Side-chain replacements in a minibinder against a hemerythrin-like protein

The target was a hemerythrin-like domain-containing protein from Micromonosporaceae, or possibly one domain of it.

Target sequence: MNLPPLPPTGGETPGRSIVDLVNRQHRELLALLELDRSDDKVKSVIVAATSRHLCAEEQYLYPAIRAAVPGGEELADRELAEDQALLRLLGEEDLDSAAEAIRRHVAADAEELLPMLEQMVPPEDLIRLGNRMETAAEAAPTRPHPATPSTPPWNKVVDPLVGVVDKVRDVVTARTTYTRDL

Starting binder sequence: GKISADELKDFLKSLYKKYARVMVIDFFDPDDPYFGEGIDPEEDEFMLMVALVLLDLLFAPLFRIFRRRRRR

Structure prediction before any mutation:
Amino acid sequence: MNLPPLPPTGGETPGRSIVDLVNRQHRELLALLELDRSDDKVKSVIVAATSRHLCAEEQYLYPAIRAAVPGGEELADRELAEDQALLRLLGEEDLDSAAEAIRRHVAADAEELLPMLEQMVPPEDLIRLGNRMETAAEAAPTRPHPATPSTPPWNKVVDPLVGVVDKVRDVVTARTTYTRDL
Amino acid sequence: GKISADELKDFLKSLYKKYARVMVIDFFDPDDPYFGEGIDPEEDEFMLMVALVLLDLLFAPLFRIFRRRRRR
């Protein structure tokens, strides 16, 4: 297992907009879906990468949508419900159904959430959101935990605690959780 | 390659210290209107204190666990 680079702390340096970060994470997820899902390493990386991505969006993307986008509360609630369904599919290891849910998730963000956020939020705030989301994604759980809180403020407390536990379990069980290790 | 227990420990310590700093900024930075719900100084300050205590407790047992699992 190769350690990832440490993410930037929010607001410290010029960074990547949350729009760019989410799009990069989506490209990673879509690329993983093209690999052989019968391979246990591919399965574990899809689960881990998707878990990190959804947790980080729940901490930063959806709250920003609620705050900045007209109709954003209903949009965020819809996507949170879809995230919970996806996490359950990942926990059941129904990865063909999870793949379809991931593609829908990517499309919804690209067609609705990200364009509206980019229109409503100043560029410097998009960068601060992106830096914070990158840290949150790296600290996030690597396994699906649909019963944990999915909204701030409690998800910001619970997610890193579960994330540490998951990462220790991953090392102890030699579980592959990063795309670069495939 | 393969990661040593000390490398994992140092990585986790660095990562979650950065995360805790970000969490403090989120809870107490009034200039970030886009970080959403939970911007209530009294309630958020209490939750931050709880989160910092829990993270400290988690990190201490985590480091002891890694020491016990390192092979000699």

All structures and outcomes described here came from a structure prediction model rather than from measurement, and real binding may differ.

1. Y19F was strongly disfavored by the calculation relative to the starting design, which remained the baseline. In the binder's first helix, Y19 had rested against target T135, A136, A139, K156 and P160, with hydrogen bonds to target Q59 and the backbone of K156. Phenylalanine keeps the ring but lacks the hydroxyl, and the variant could not be placed reliably on the target. A wholly nonpolar side chain probably suited this partly polar site poorly.

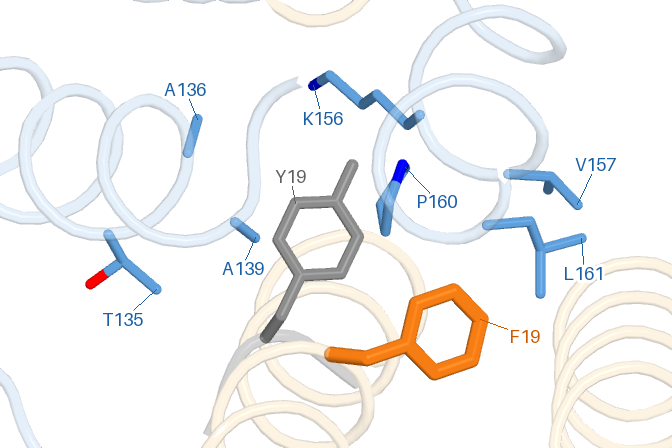
Y19F among target T135, A136, A139, K156 and P160, with the old side chain in gray, the new one in orange and target residues in blue. Only one of the repeated predictions is pictured each time, with dashes for its possible hydrogen bonds; only those that persist from model to model count as bonds in the text.

2. Y16Q was predicted to bind far more tightly and became the baseline. In the first helix, binder Y16 had touched target A139, P160 and V164 and formed hydrogen bonds to K167 and the backbones of A139 and V164. The glutamine kept no lasting contact, and the binder shifted. Binder G1, I3 and L8 let go of target M1, L3 and V171, respectively, while binder F11 reached target K167 and V171 and binder Y19 formed a hydrogen bond to the backbone of target A139. Removing the bulky ring may have allowed the helix to seat itself better, so a residue with many contacts is not necessarily worth keeping.

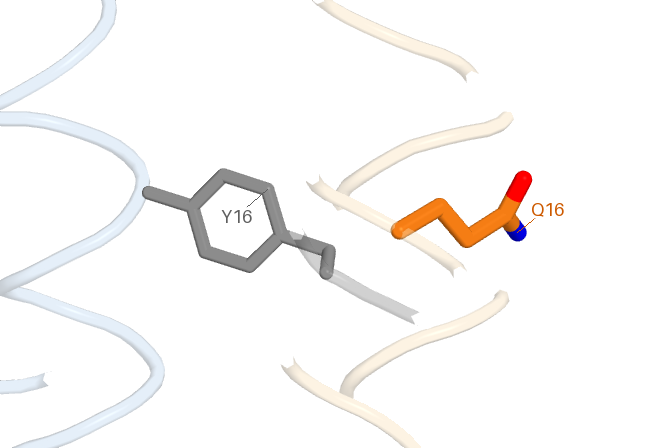
Y16Q, with the old binder laid onto the new pose and no target residue near enough to draw.

3. Y19I gave a much poorer predicted binder and was dropped. In the shifted arrangement, binder Y19 had lain against target A139, P160, G163 and V164 while bonding to the backbone of A139. With isoleucine, no dependable complex emerged. Like phenylalanine, isoleucine has no polar group in its side chain, which again suggested that hydrophobicity alone was insufficient here.

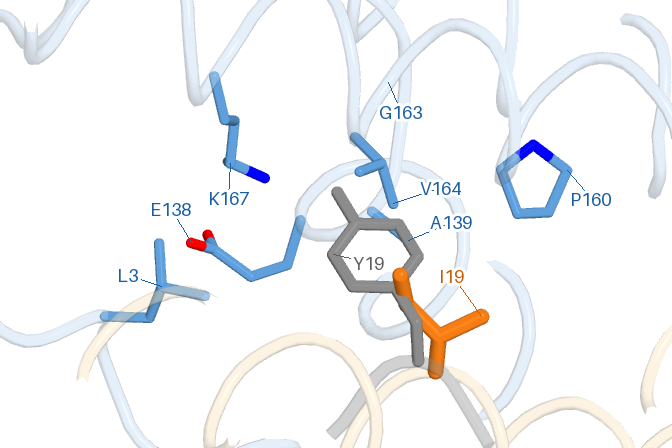
Y19I laid onto the earlier design's pose, near target A139, P160, G163, V164 and K167.

4. F11L+E37Q was computed to be highly unfavorable, and the baseline stood. Binder F11, in the first helix, had covered target K167, V168 and V171, whereas binder E37, in the loop between the helices, had only grazed target P63. The variant's placement was too uncertain to show new contacts. Loss of the broad aromatic surface was a plausible cause, but it could not be separated from loss of the loop's negative charge.

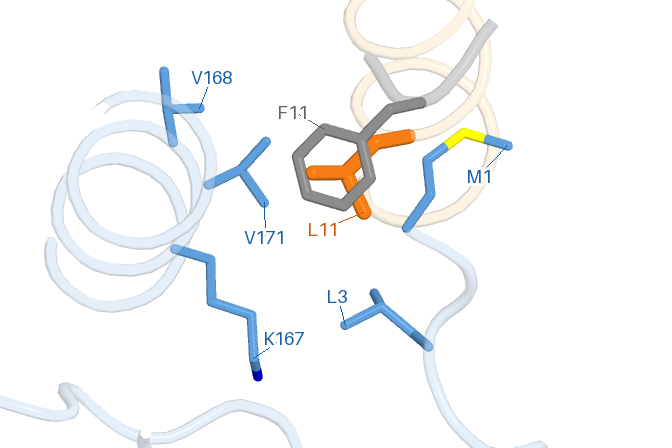
F11L laid onto the earlier design's pose, near target M1, L3, K167, V168 and V171.

5. E37Y+F59Y was predicted to be very harmful and was not kept. Binder Y37 found target P152, but position 59, in the binder's second helix, lost its hydrophobic contact with target V164. The binder moved, bringing its L8 onto target V168 and V171 and its L12 onto target K167. Binder F11 left target K167 and V171, and binder Y19 lost its hydrogen bond to target A139. Undoing these interactions, which had arrived with Y16Q, may explain the result, although neither replacement could be blamed alone.

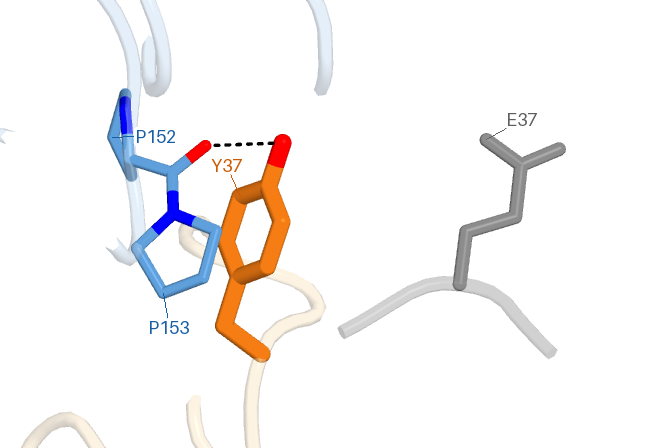
E37Y beside target P152 and P153, with the old binder laid onto the new pose.

6. M23F+D26Q was favored by the calculation, and both replacements joined Y16Q in the baseline. In the first helix, binder M23 had contacted target P160 and L161, and phenylalanine extended that coverage to V157. Binder D26 had leaned on target K156 and formed a hydrogen bond to Y60, whereas glutamine bonded to target Q59. Binder V22, F27 and I39 gave up contacts with target P160, K156 and P153, respectively. A ring on a hydrophobic patch and an amide paired with another amide both make chemical sense, but either or both could have supplied the gain.

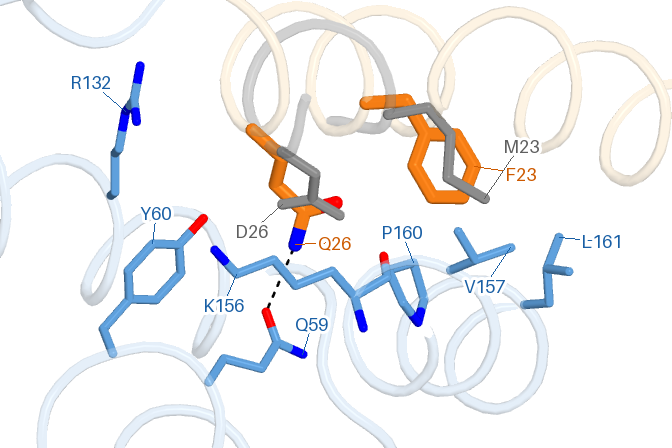
M23F+D26Q with target Q59, Y60, K156, V157, P160 and L161.

7. With F11P+L55I, the design was predicted to bind much more weakly, so the baseline was retained. Binder F11 had touched target M1, K167 and V171, while proline reached only target L3. Binder I3 also lost target V171, and binder L15 lost target V164 and K167. In the second helix, binder position 55 met target L161 with either side chain. Proline lacks an aromatic face and tends to disrupt helices, making it the likelier cause, though it was not tested alone.

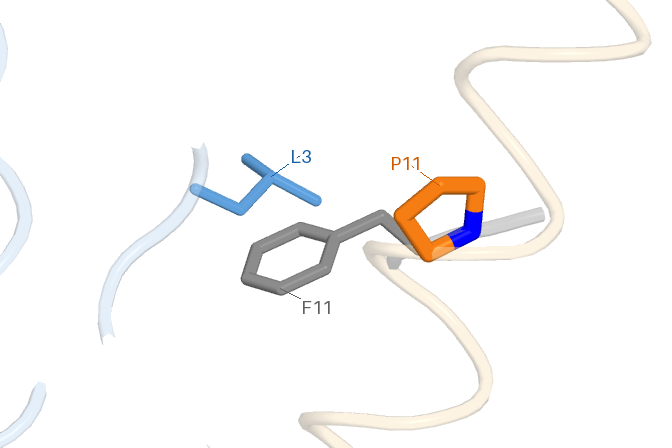
F11P beside target L3, with the old binder laid onto the new pose.

8. F11Y+P33N was predicted to be harmless, but it offered no gain and was not carried forward. Binder Y11 kept target M1 and V171 and exchanged K167 for L3. Position 33 in the binder's loop had no stable partner before or after. Nearby, binder F35 moved from target R132 toward A64 and V121, and binder F27 regained target K156. Set beside the leucine and proline variants, this result suggested a preference for an aromatic ring at position 11.

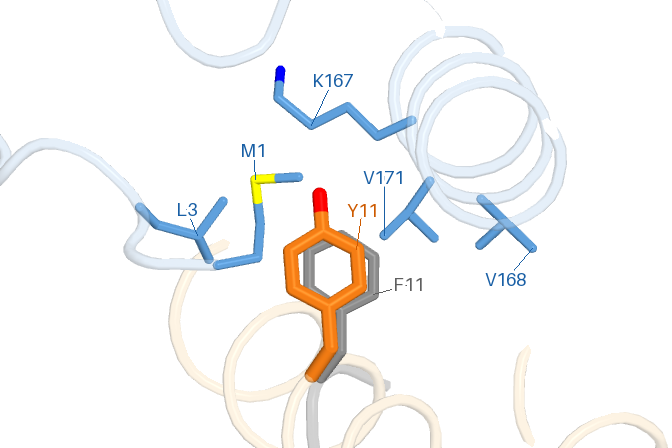
F11Y with target M1, L3, K167, V168 and V171.

9. K2R was computed to be neutral, leaving the baseline in place. Near the binder's N-terminus, neither lysine nor arginine engaged the target consistently. Swapping one positive side chain for another at such a position would be expected to matter little. Binder F35 lost its packing against target R132 without evident cost.

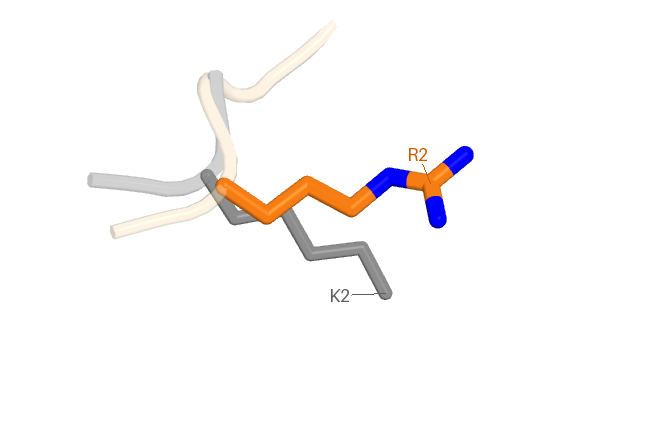
K2R, with no target residue near enough to draw.

10. S14E+M47F was neither favored nor disfavored, and it was set aside. Position 14, in the binder's first helix, only brushed the target's N-terminal segment with either residue. In the second helix, binder F47 preserved the methionine's contacts with target P153 and W154 and added V157. Binder F27 and D29 picked up target K156 and R132, respectively, while binder I25 lost target T135. The hydrophobic patch appeared to accommodate the ring without rewarding it.

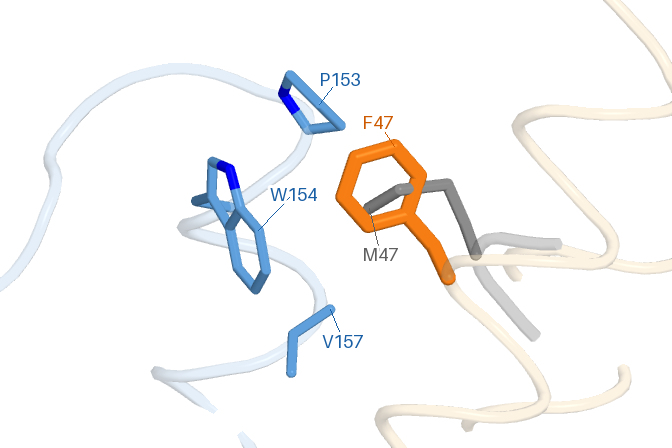
M47F with target P153, W154 and V157.

11. K18R was predicted to bind about as tightly as the baseline and was not adopted. In the first helix, binder K18 had touched target P4 and formed a salt bridge with E138, close to the like charge of target K167. Arginine kept the salt bridge, avoided that close approach, contacted target L3 and L6 and bonded to the backbone of P4. The shared positive charge may have been what mattered, but the contacts did not explain why the additions brought no benefit.

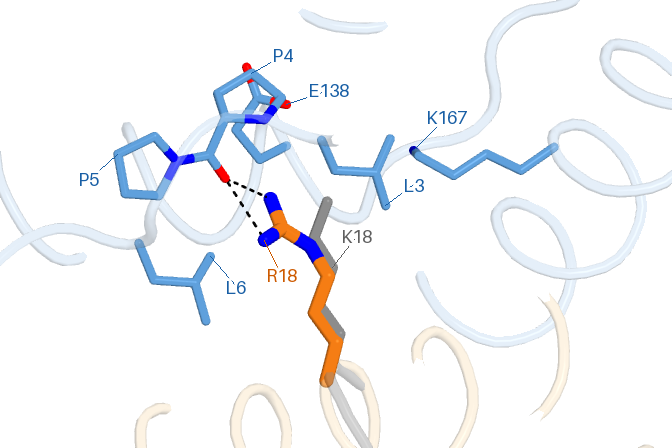
K18R with target L3, P4, L6, E138 and K167.

12. The calculation was indifferent to G36K, so glycine stayed. In the binder's loop, G36 had made only glancing contact with target R132, and lysine found no regular partner. Binder D29 gained target R132 as binder I25 lost target T135. The added side chain probably remained in solvent, where its charge had little effect.

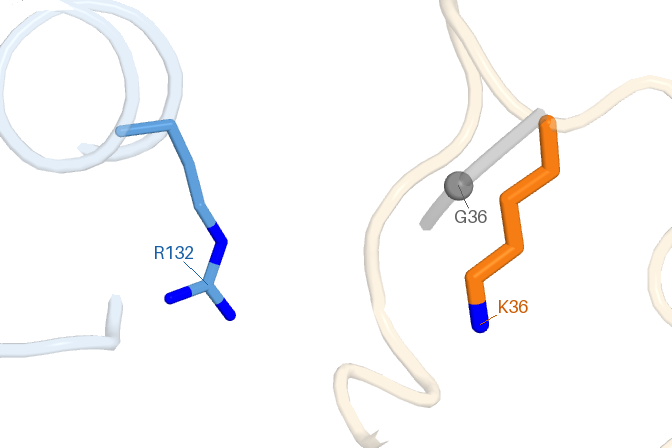
G36K near target R132.

13. D32V made no appreciable difference to predicted binding and was left out. Binder D32, also in the loop, had lightly touched target R128, whereas valine lay against target R132. Binder F35 meanwhile traded target R132 for A64, and binder I25, F27 and D29 changed their contacts as in variant 10. These gains and losses may have offset one another.

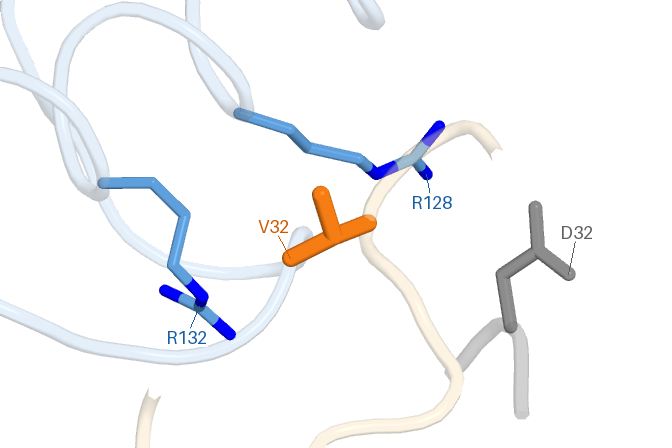
D32V near target R128 and R132, with the old binder laid onto the new pose.

14. Y19T was predicted to be harmless, though not helpful, and the baseline kept its tyrosine. Binder Y19 had contacted target A139, P160, V164 and K167, with hydrogen bonds to K167 and the backbone of A139. Threonine retained only P160 and V164. Elsewhere, binder F27 gained target K156 and binder F11 lost target M1. Unlike phenylalanine and isoleucine, threonine has a hydroxyl, but it showed no hydrogen bond to the target, so the contacts did not explain the tolerance. The earlier replacements were made before M23F+D26Q, which may have reduced the binder's dependence on position 19.

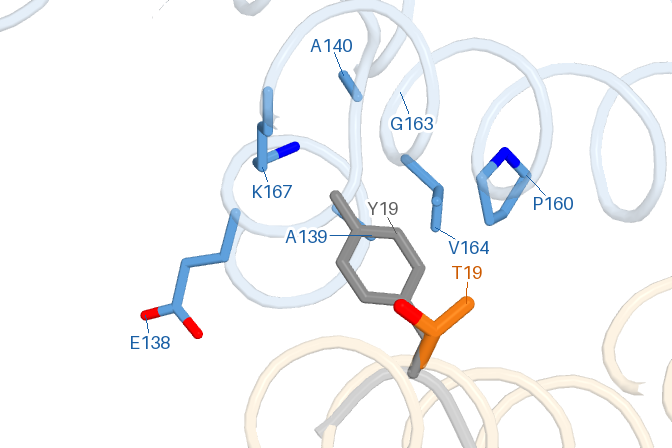
Y19T with target A139, P160, G163, V164 and K167.

15. P33N+F35Y was a comparable predicted binder and did not replace the baseline. In the loop, binder P33 had lacked a stable partner, while asparagine touched target R128 and formed a hydrogen bond to D125. Binder F35 had rested on target R128, L129 and R132, with a bond from its backbone to R132. Tyrosine instead met target A64, A68, V121, D125 and L129, bonding to D125 and, backbone to backbone, to A64. Binder F27 and D29 gained contacts, while binder F11 and V50 lost target M1 and W154, respectively. The new hydrogen bonds perhaps only repaid the lost interactions and the cost of taking polar groups out of water.

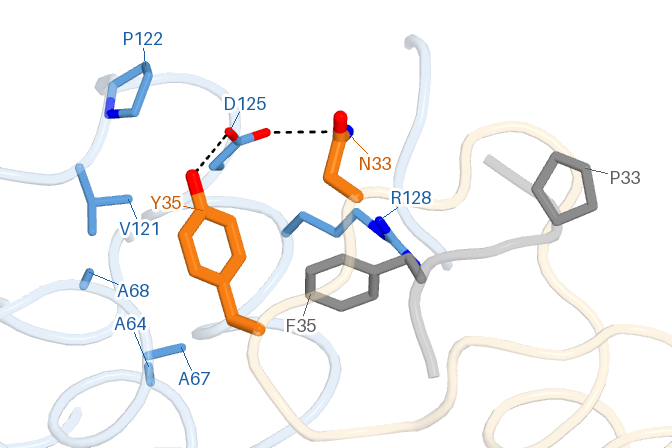
P33N+F35Y with target A64, A68, V121, D125 and R128, with the old binder laid onto the new pose.

The best design overall was variant 6, carrying Y16Q+M23F+D26Q. It was a far better predicted binder than the starting design, and its interface was modelled with confidence.

Final sequence: GKISADELKDFLKSLQKKYARVFVIQFFDPDDPYFGEGIDPEEDEFMLMVALVLLDLLFAPLFRIFRRRRRR

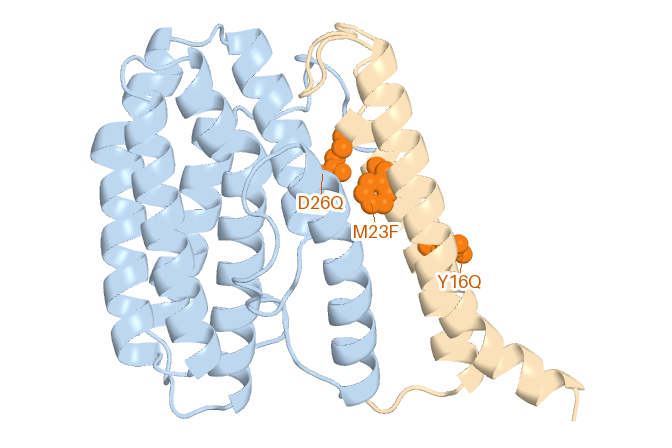
The whole final complex, with the target in pale blue, the binder in pale orange and the side chains of Y16Q+M23F+D26Q as orange spheres.

Against this target, the predictions favored hydrophobic coverage of the helical surface from target P153 to V171. Binder F11, L15, Y19, F23 and F27 supplied it from the first helix, and M47, V50, A51, L54, L55, L58 and F59 from the second. Position 11 appeared to need an aromatic ring, although it was never changed alone, and position 47 accepted methionine or phenylalanine. Glutamine was much preferred to tyrosine at binder position 16, and F23 and Q26 were favored as a pair. Tyrosine was the safest choice at position 19, with threonine tolerated in the final background.

Around this core, the favored design matched polar groups to the target. A positive side chain at binder position 18 faced target E138, binder Q26 bonded to target Q59, binder D29 paired with target R128 and R132, and binder E37 paired with target K156. The predictions argued against phenylalanine or isoleucine at binder position 19, at least in the backgrounds tested, and against the combinations that removed the ring at position 11 or replaced E37. Extra contacts at binder positions 18, 32, 33, 35 and 47 brought no computed advantage, which suggested that the seating of the first helix mattered more than accumulating interactions around it.